# Designing an antibody Fv against a Streptomyces IPT/TIG domain-containing protein

Target, an IPT/TIG domain-containing protein from an unclassified Streptomyces: MPASHPAGDARDTPCSHGTRTTHGPTHHYTYLAVPAVSSLNPSSGPALGGTAVTLTGSGLTYADEVRFGSVPVPFTAVSDTQIIAVAPAGVPGTVTVVVRTPAGTASGIPYQYVT

Starting Fv, with heavy (H:) and light (L:) chains each numbered sequentially: VH: EVQLQQSGPELVKPGASVKMSCKASGYYLFPMQSHWVKQKPGQGLEWIGYILPILGITKYNEKFKGKATLTSDKSSSTAYMELSSLTSEDSAVYYCARGNPPKYWGQGTLVTVSA VL: DIVMTQSPATLSVTPGDRVSLSCRASQSVDLLLHWYRQKSHESPRLLIKYAYVLESGIPSRFSGSGSGSDFTLSINSVEPEDVGVYYCQNHDFTRSTFGSGTKLEIK

This is the structural model for those sequences.
Amino acid sequence: MPASHPAGDARDTPCSHGTRTTHGPTHHYTYLAVPAVSSLNPSSGPALGGTAVTLTGSGLTYADEVRFGSVPVPFTAVSDTQIIAVAPAGVPGTVTVVVRTPAGTASGIPYQYVT
Amino acid sequence: EVQLQQSGPELVKPGASVKMSCKASGYYLFPMQSHWVKQKPGQGLEWIGYILPILGITKYNEKFKGKATLTSDKSSSTAYMELSSLTSEDSAVYYCARGNPPKYWGQGTLVTVSA
Amino acid sequence: DIVMTQSPATLSVTPGDRVSLSCRASQSVDLLLHWYRQKSHESPRLLIKYAYVLESGIPSRFSGSGSGSDFTLSINSVEPEDVGVYYCQNHDFTRSTFGSGTKLEIK
Repeated sequence: MPASHPAGDARDTPCSHGTRTTHGPTHHYTYLAVPAVSSLNPSSGPALGGTAVTLTGSGLTYADEVRFGSVPVPFTAVSDTQIIAVAPAGVPGTVTVVVRTPAGTASGIPYQYVT
Repeated sequence: EVQLQQSGPELVKPGASVKMSCKASGYYLFPMQSHWVKQKPGQGLEWIGYILPILGITKYNEKFKGKATLTSDKSSSTAYMELSSLTSEDSAVYYCARGNPPKYWGQGTLVTVSA
Repeated sequence: DIVMTQSPATLSVTPGDRVSLSCRASQSVDLLLHWYRQKSHESPRLLIKYAYVLESGIPSRFSGSGSGSDFTLSINSVEPEDVGVYYCQNHDFTRSTFGSGTKLEIK
């Protein structure tokens, strides 16, 4: 998926259509930043599930899946830097929370299920 | 499997109001954006707005401000739309949809405004 | 407001044809462009999100391309069940706009 779109600066404007002062293409590209998640708030919750968890990171605009461990969960991106998800029921212990976009999967971040 | 069930058809008089519902079954989807879309007979889709109850956010198409009011009930996974001051121009099928972008769609609620 | 313009308004095809449906945004929407099909008397169905990501369960004959303001939905070999109206949609975090639609018919 990420290999099908060039990486680059999405802030390039269409005004470069036609003529350029460089050897690069004269067209505007939209590039997907690789997703990252830097924190969860809260980072733990009941094994019963139902905790609303804010994922903070970057490159989240195009998120198409959020998982707690192997379990996909309902979520919504509220900005490029924040996703809100609802933790599913789980087994006490730690799972990895991941976010997938067309640009790839963010490195996982731990979430603690407590009794 | 996620299913959205909308309330039944409404036959109403000009000047009245109508409130319709959209209930999710299967899974809790309240973190997702809950959209409403208008479609007049033989015409295209027109976005009305969405509600995101977990953050208390409501966004409206400017055309529908003052016409539509979006609310929700988290405990029943139900979203509501009320249309006020009805005219014949409000006769349409109204869809609810959930997700970002909207993925899960209800079956539509037919509203007929007739003198 | 963003205006989404689809062309052609109606496309009449023979099964097996390769077709392309165009969607143009009045300003750049990056990749926040989605495609739906609505069959007669049915709710819309999401086909492609973020310009090119095929939704689960959608046949691989469907594909999307483009970015910024010019987008294309392609069907590489049209089947009879593909008849319906196709809508593009721009949806960002605060607002949404549907295109005018392209009706796909079988000759």

All structures here are computer models, and the binding effects are predicted from them rather than measured.

## CDR-H1 and other binding loops

Trial 1. What does H:P31→S + L:L31→I + L:Y52→L do? H:P31 rests on target V86 and L:Y52 on target P102, while L:L31 touches target L32 and Y62 and hydrogen-bonds to Y62 through its backbone.

Prediction: Binding is greatly diminished, and no reliable pose emerges. Three contact residues change together, so none can be singled out.

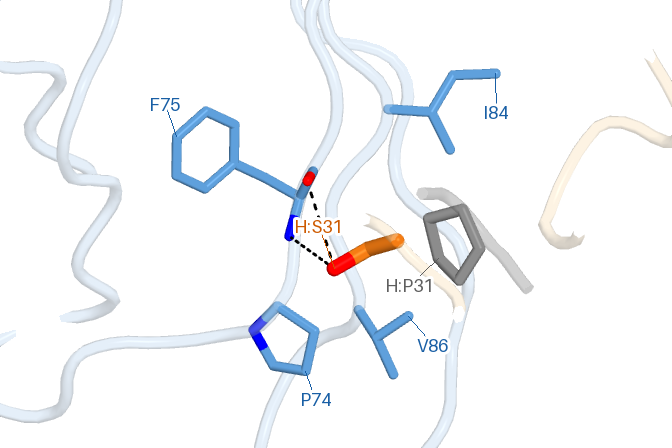
H:P31→S near target P74, F75, I84 and V86, with the old side chain gray, the new one orange and target residues blue. In every panel, a dashed line is a polar contact in that particular model; the text goes by what most predictions agree on, which may be fewer bonds.

Trial 2. How does H:L29→D fare, given that the leucine only grazes target P74?

Prediction: The variant binds better and becomes the incumbent. The aspartate makes no lasting contact, but the pose shifts: H:P31 gains target F75, while H:M32 leaves target P74 and L:K49 leaves target D64. The benefit is probably indirect, perhaps because a charged residue suits a largely exposed position.

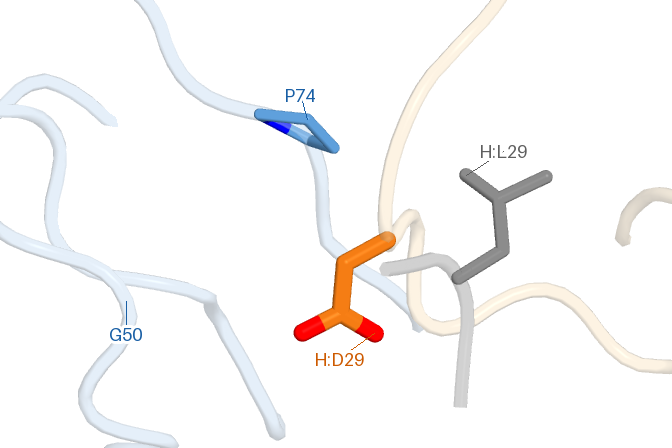
H:L29→D with target G50 and P74.

Trial 3. What comes of H:F30→V + H:L52→T + L:Y52→L? H:F30 lies against target P74, H:L52 against target T76, and L:Y52 brushes target A7.

Prediction: The combination is strongly unfavorable, with no trustworthy pose. All three side chains shrink, which may cost packing. L:Y52→L also appeared in trial 1, but neither trial isolates it.

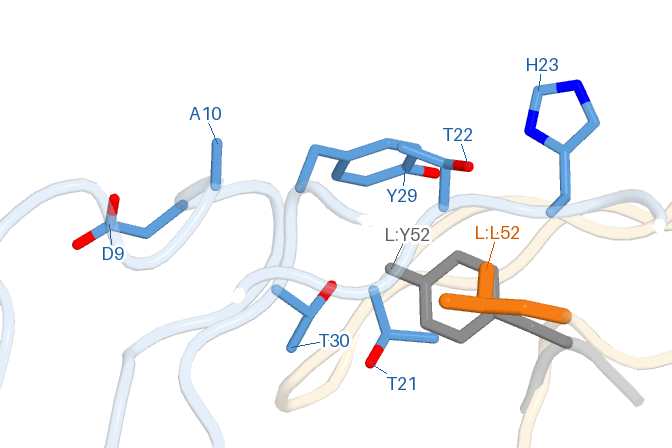
L:Y52→L among target residues including H23, Y29 and T30.

## CDR-L1 and CDR-H1

Trial 4. L:L32 sits against target Y62, so what follows from L:L32→F?

Prediction: This variant binds far worse. The phenylalanine touches target T61 as well as Y62, but the pose moves, H:I54 loses target A52, and H:N100 loses its hydrogen bond to the backbone of target A77. The larger ring may gain local contact at the heavy chain's expense.

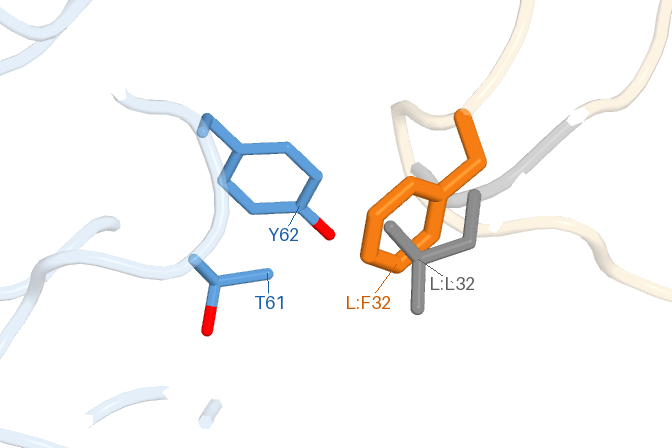
L:L32→F beside target T61 and Y62.

Trial 5. What about H:Q33→P, where the glutamine skims target T76 and A77?

Prediction: The mutation boosts binding and joins H:L29→D in the incumbent. Proline itself only grazes target T76, but in the adjusted pose H:N100 hydrogen-bonds to that threonine and L:Y52 meets target G24. Proline restricts the backbone, so it may hold CDR-H1 in a useful shape.

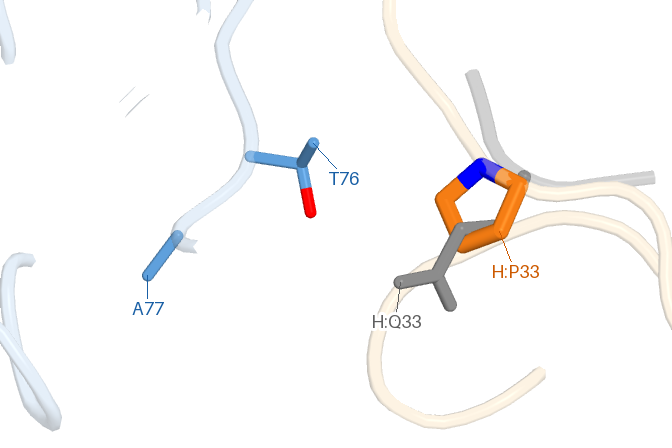
H:Q33→P near target T76 and A77.

Trial 6. How does L:L32→H affect a position that still leans on target Y62?

Prediction: Binding falls sharply, and the complex cannot be placed with confidence. Histidine is flat like phenylalanine and also polar, which suggests that this spot prefers leucine's flexible aliphatic shape to a ring.

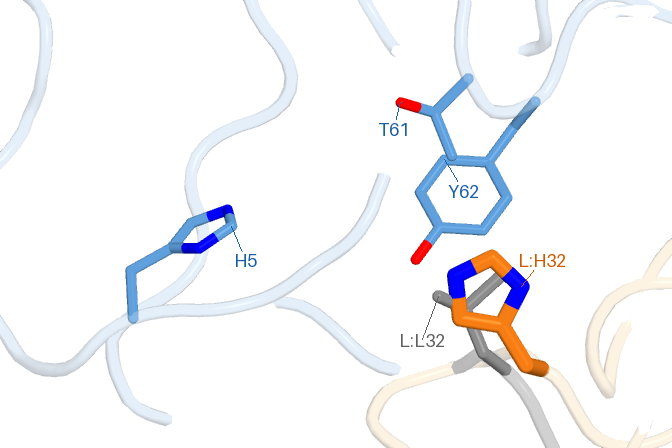
L:L32→H with target H5, T61 and Y62.

## CDR-L2 and CDR-L1

Trial 7. What is the effect of L:Y52→P? The tyrosine now contacts target H23, G24 and H28, and hydrogen-bonds to H28.

Prediction: The change is unfavorable. The pose shifts, and proline holds no steady contact. It probably lacks the reach and broad face that let an aromatic side chain cover this target loop.

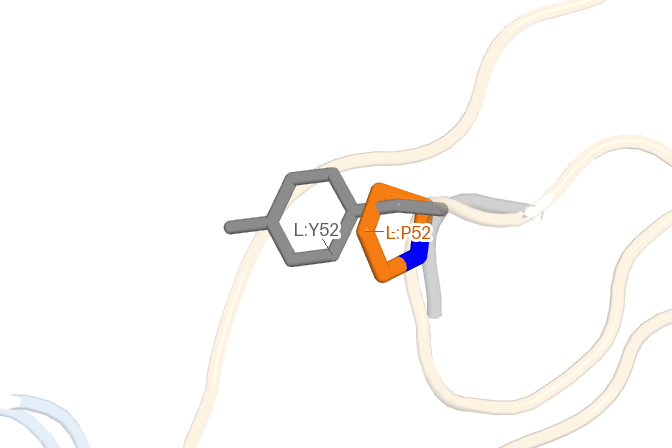
L:Y52→P, with the old binder laid onto the new pose and no target residue close enough to draw.

Trial 8. What happens with L:L31→T? The leucine nestles against target H23 and Y62, with a backbone hydrogen bond to Y62.

Prediction: Binding is much worse. Threonine still hydrogen-bonds to target Y62, but the packing disappears, and L:Y52 loses target G24 as the pose changes. A hydrogen bond alone apparently cannot replace leucine's nonpolar surface.

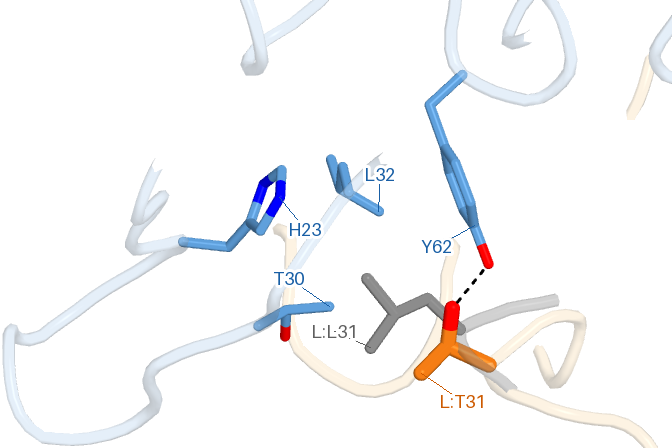
L:L31→T with target H23, T30, L32 and Y62.

Trial 9. With H:Q33→P now present, how does L:L32→F do in place of the leucine on target Y62?

Prediction: It is again highly unfavorable, this time without a dependable pose. The same result in two backgrounds supports a poor fit for the ring.

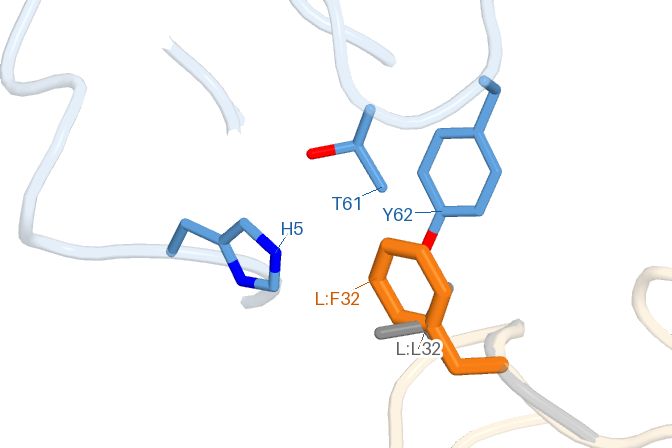
L:L32→F near target H5, T61 and Y62, with the variant laid onto the earlier design's pose.

Trial 10. What does L:L31→I do alone, replacing the leucine that touches target H23 and Y62 and bonds to Y62 through its backbone?

Prediction: It greatly diminishes binding and leaves no credible pose. Isoleucine matches leucine in size and is similarly hydrophobic, so shape probably matters. Like threonine, it branches next to the backbone, which could crowd the loop. This mutation may also account for some of the loss in trial 1.

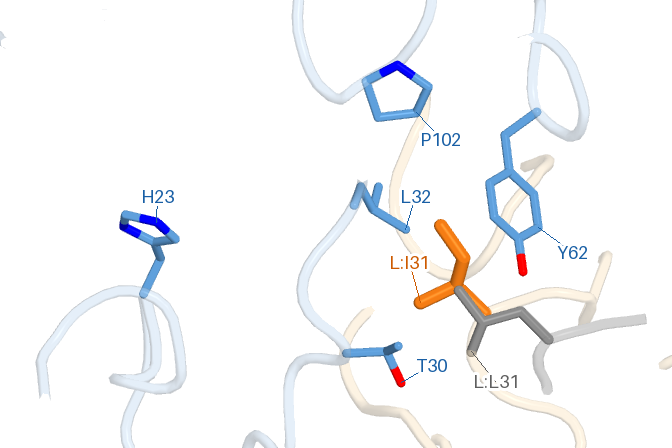
L:L31→I with target H23, T30, L32, Y62 and P102.

## CDR-H2

Trial 11. H:I54 fits against target A52 and I84, so where does H:I54→F lead?

Prediction: The variant binds far worse, and its pose is uncertain. This small hydrophobic patch on the target's strands may have too little room for a rigid ring.

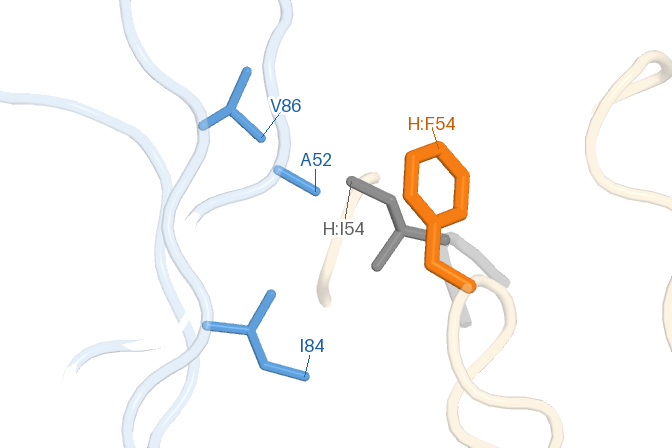
H:I54→F beside target A52, I84 and V86.

Trial 12. What results from H:L52→G, when the leucine only lightly touches target T76, V78 and I84?

Prediction: Binding is heavily diminished, with no convincing pose. Such light contacts do not explain the loss. Glycine may leave a cavity or loosen the loop that presents H:I54 and H:L55.

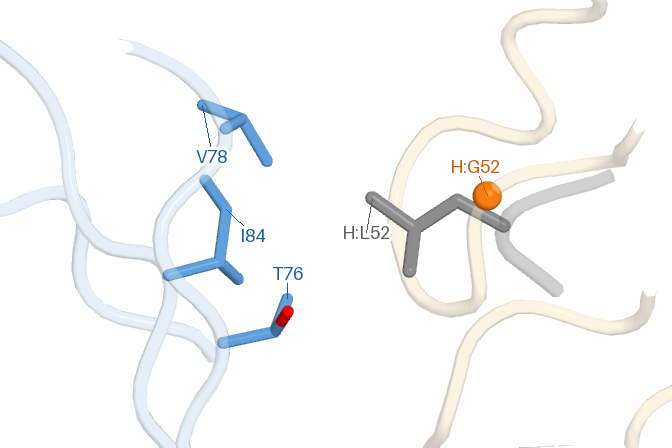
H:L52→G near target T76, V78 and I84, with the variant laid onto the earlier design's pose.

## Loops of both chains

Trial 13. How does H:P53→A + L:D30→G + L:Y52→F fare? H:P53 has no steady contact, and L:D30 skims target A3, S4, H5 and Y62. L:Y52 lies on target H23, G24 and H28, hydrogen-bonding to H28.

Prediction: The set is favorable, and all three mutations enter the incumbent. H:A53 makes no steady contact either, L:G30 grazes target Y62, and L:F52 settles on target H28 and Y29. In the shifted pose, H:P31 gains a backbone hydrogen bond to target T76, while H:N100 trades its bond to T76 for packing. No single mutation can take the credit, though the tyrosine hydroxyl seems dispensable in this combination.

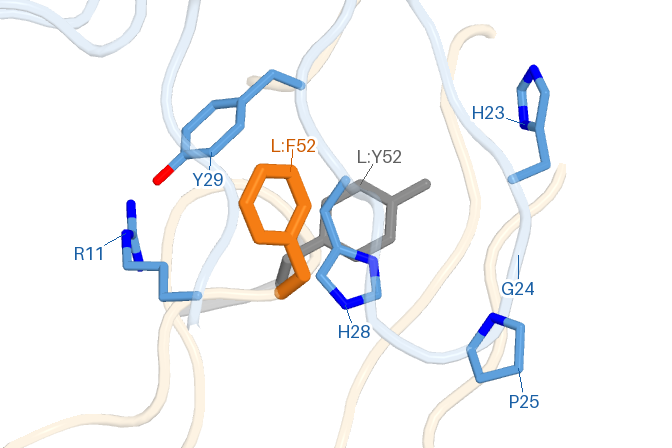
L:Y52→F with target residues including H23, G24, H28 and Y29.

Trial 14. What does L:L32→H do now that the leucine contacts both target T61 and Y62?

Prediction: Once more, binding is far worse. Histidine makes only glancing contact with either residue, and the pose moves. L:L31 loses its backbone bond to target Y62, H:N100 leaves target T76, and L:F93 gains T76 but loses target T61. The leucine appears to help position contacts in both chains.

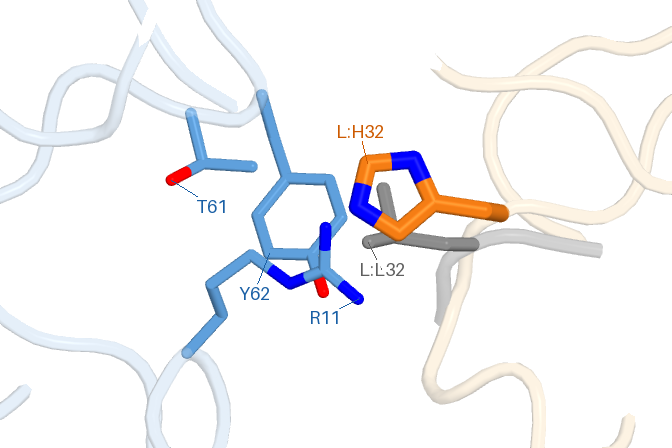
L:L32→H with target R11, T61 and Y62.

Trial 15. What about H:Y28→F, at a position that has no steady target contact in the incumbent?

Prediction: Binding is essentially unchanged, and the incumbent stays. Phenylalanine also holds no contact, although L:F52 picks up target H23 as the pose shifts. The hydroxyl probably contributes little here.

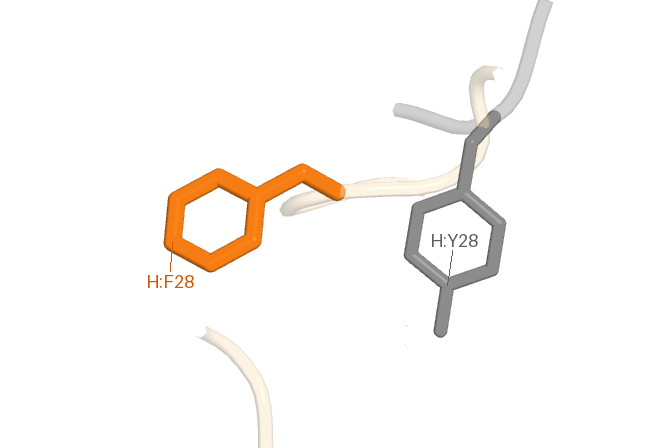
H:Y28→F, with the old binder laid onto the new pose and no target residue near enough to show.

## What the target wants from a binder

The best design comes from trial 13 and carries H:L29→D + H:Q33→P + H:P53→A + L:D30→G + L:Y52→F. It is predicted to bind far better than the start, with a confidently modelled interface.

Final sequence: VH: EVQLQQSGPELVKPGASVKMSCKASGYYDFPMPSHWVKQKPGQGLEWIGYILAILGITKYNEKFKGKATLTSDKSSSTAYMELSSLTSEDSAVYYCARGNPPKYWGQGTLVTVSA VL: DIVMTQSPATLSVTPGDRVSLSCRASQSVGLLLHWYRQKSHESPRLLIKYAFVLESGIPSRFSGSGSGSDFTLSINSVEPEDVGVYYCQNHDFTRSTFGSGTKLEIK

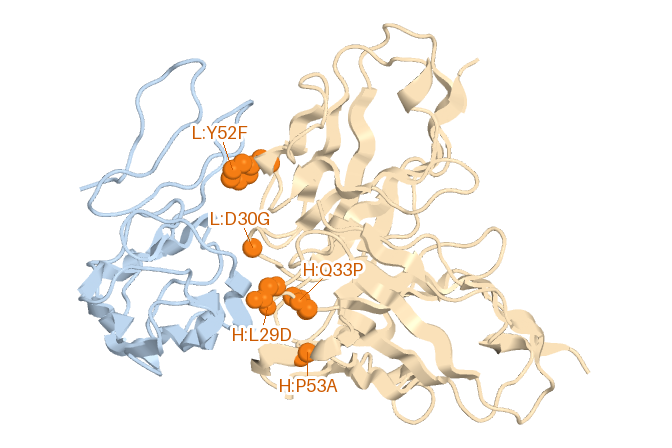
The whole final complex, with the target pale blue, the binder pale orange and side chains that differ from the start as orange spheres.

The predictions favor compact nonpolar residues along the target's strands. H:P31 covers target P74, F75 and I84 to V86, and its backbone hydrogen-bonds to T76. H:M32 meets target F75, H:P33 meets T76, H:I54 sits on A52 and I84, and H:L55 on V78 and I84. H:N100 adds a polar link to the backbone of target A77.

Around target Y62, they favor leucine at both L:31 and L:32, with the backbone hydrogen bond from L:L31 intact. Aromatics fit nearby: L:Y50 on target Y62, L:F52 on H28 and Y29, and L:F93 across T61 and A77 to S79. Several of these contacts, including H:L55, H:N100, L:Y50 and L:F93, were never varied, so their importance is inferred from the models alone.

The predictions weigh against phenylalanine or histidine at L:32, threonine or isoleucine at L:31, phenylalanine at H:54, glycine at H:52 and proline at L:52. They favor preserving the close-fitting aliphatic contacts and tuning the loops at their edges, as with aspartate at H:29 and proline at H:33.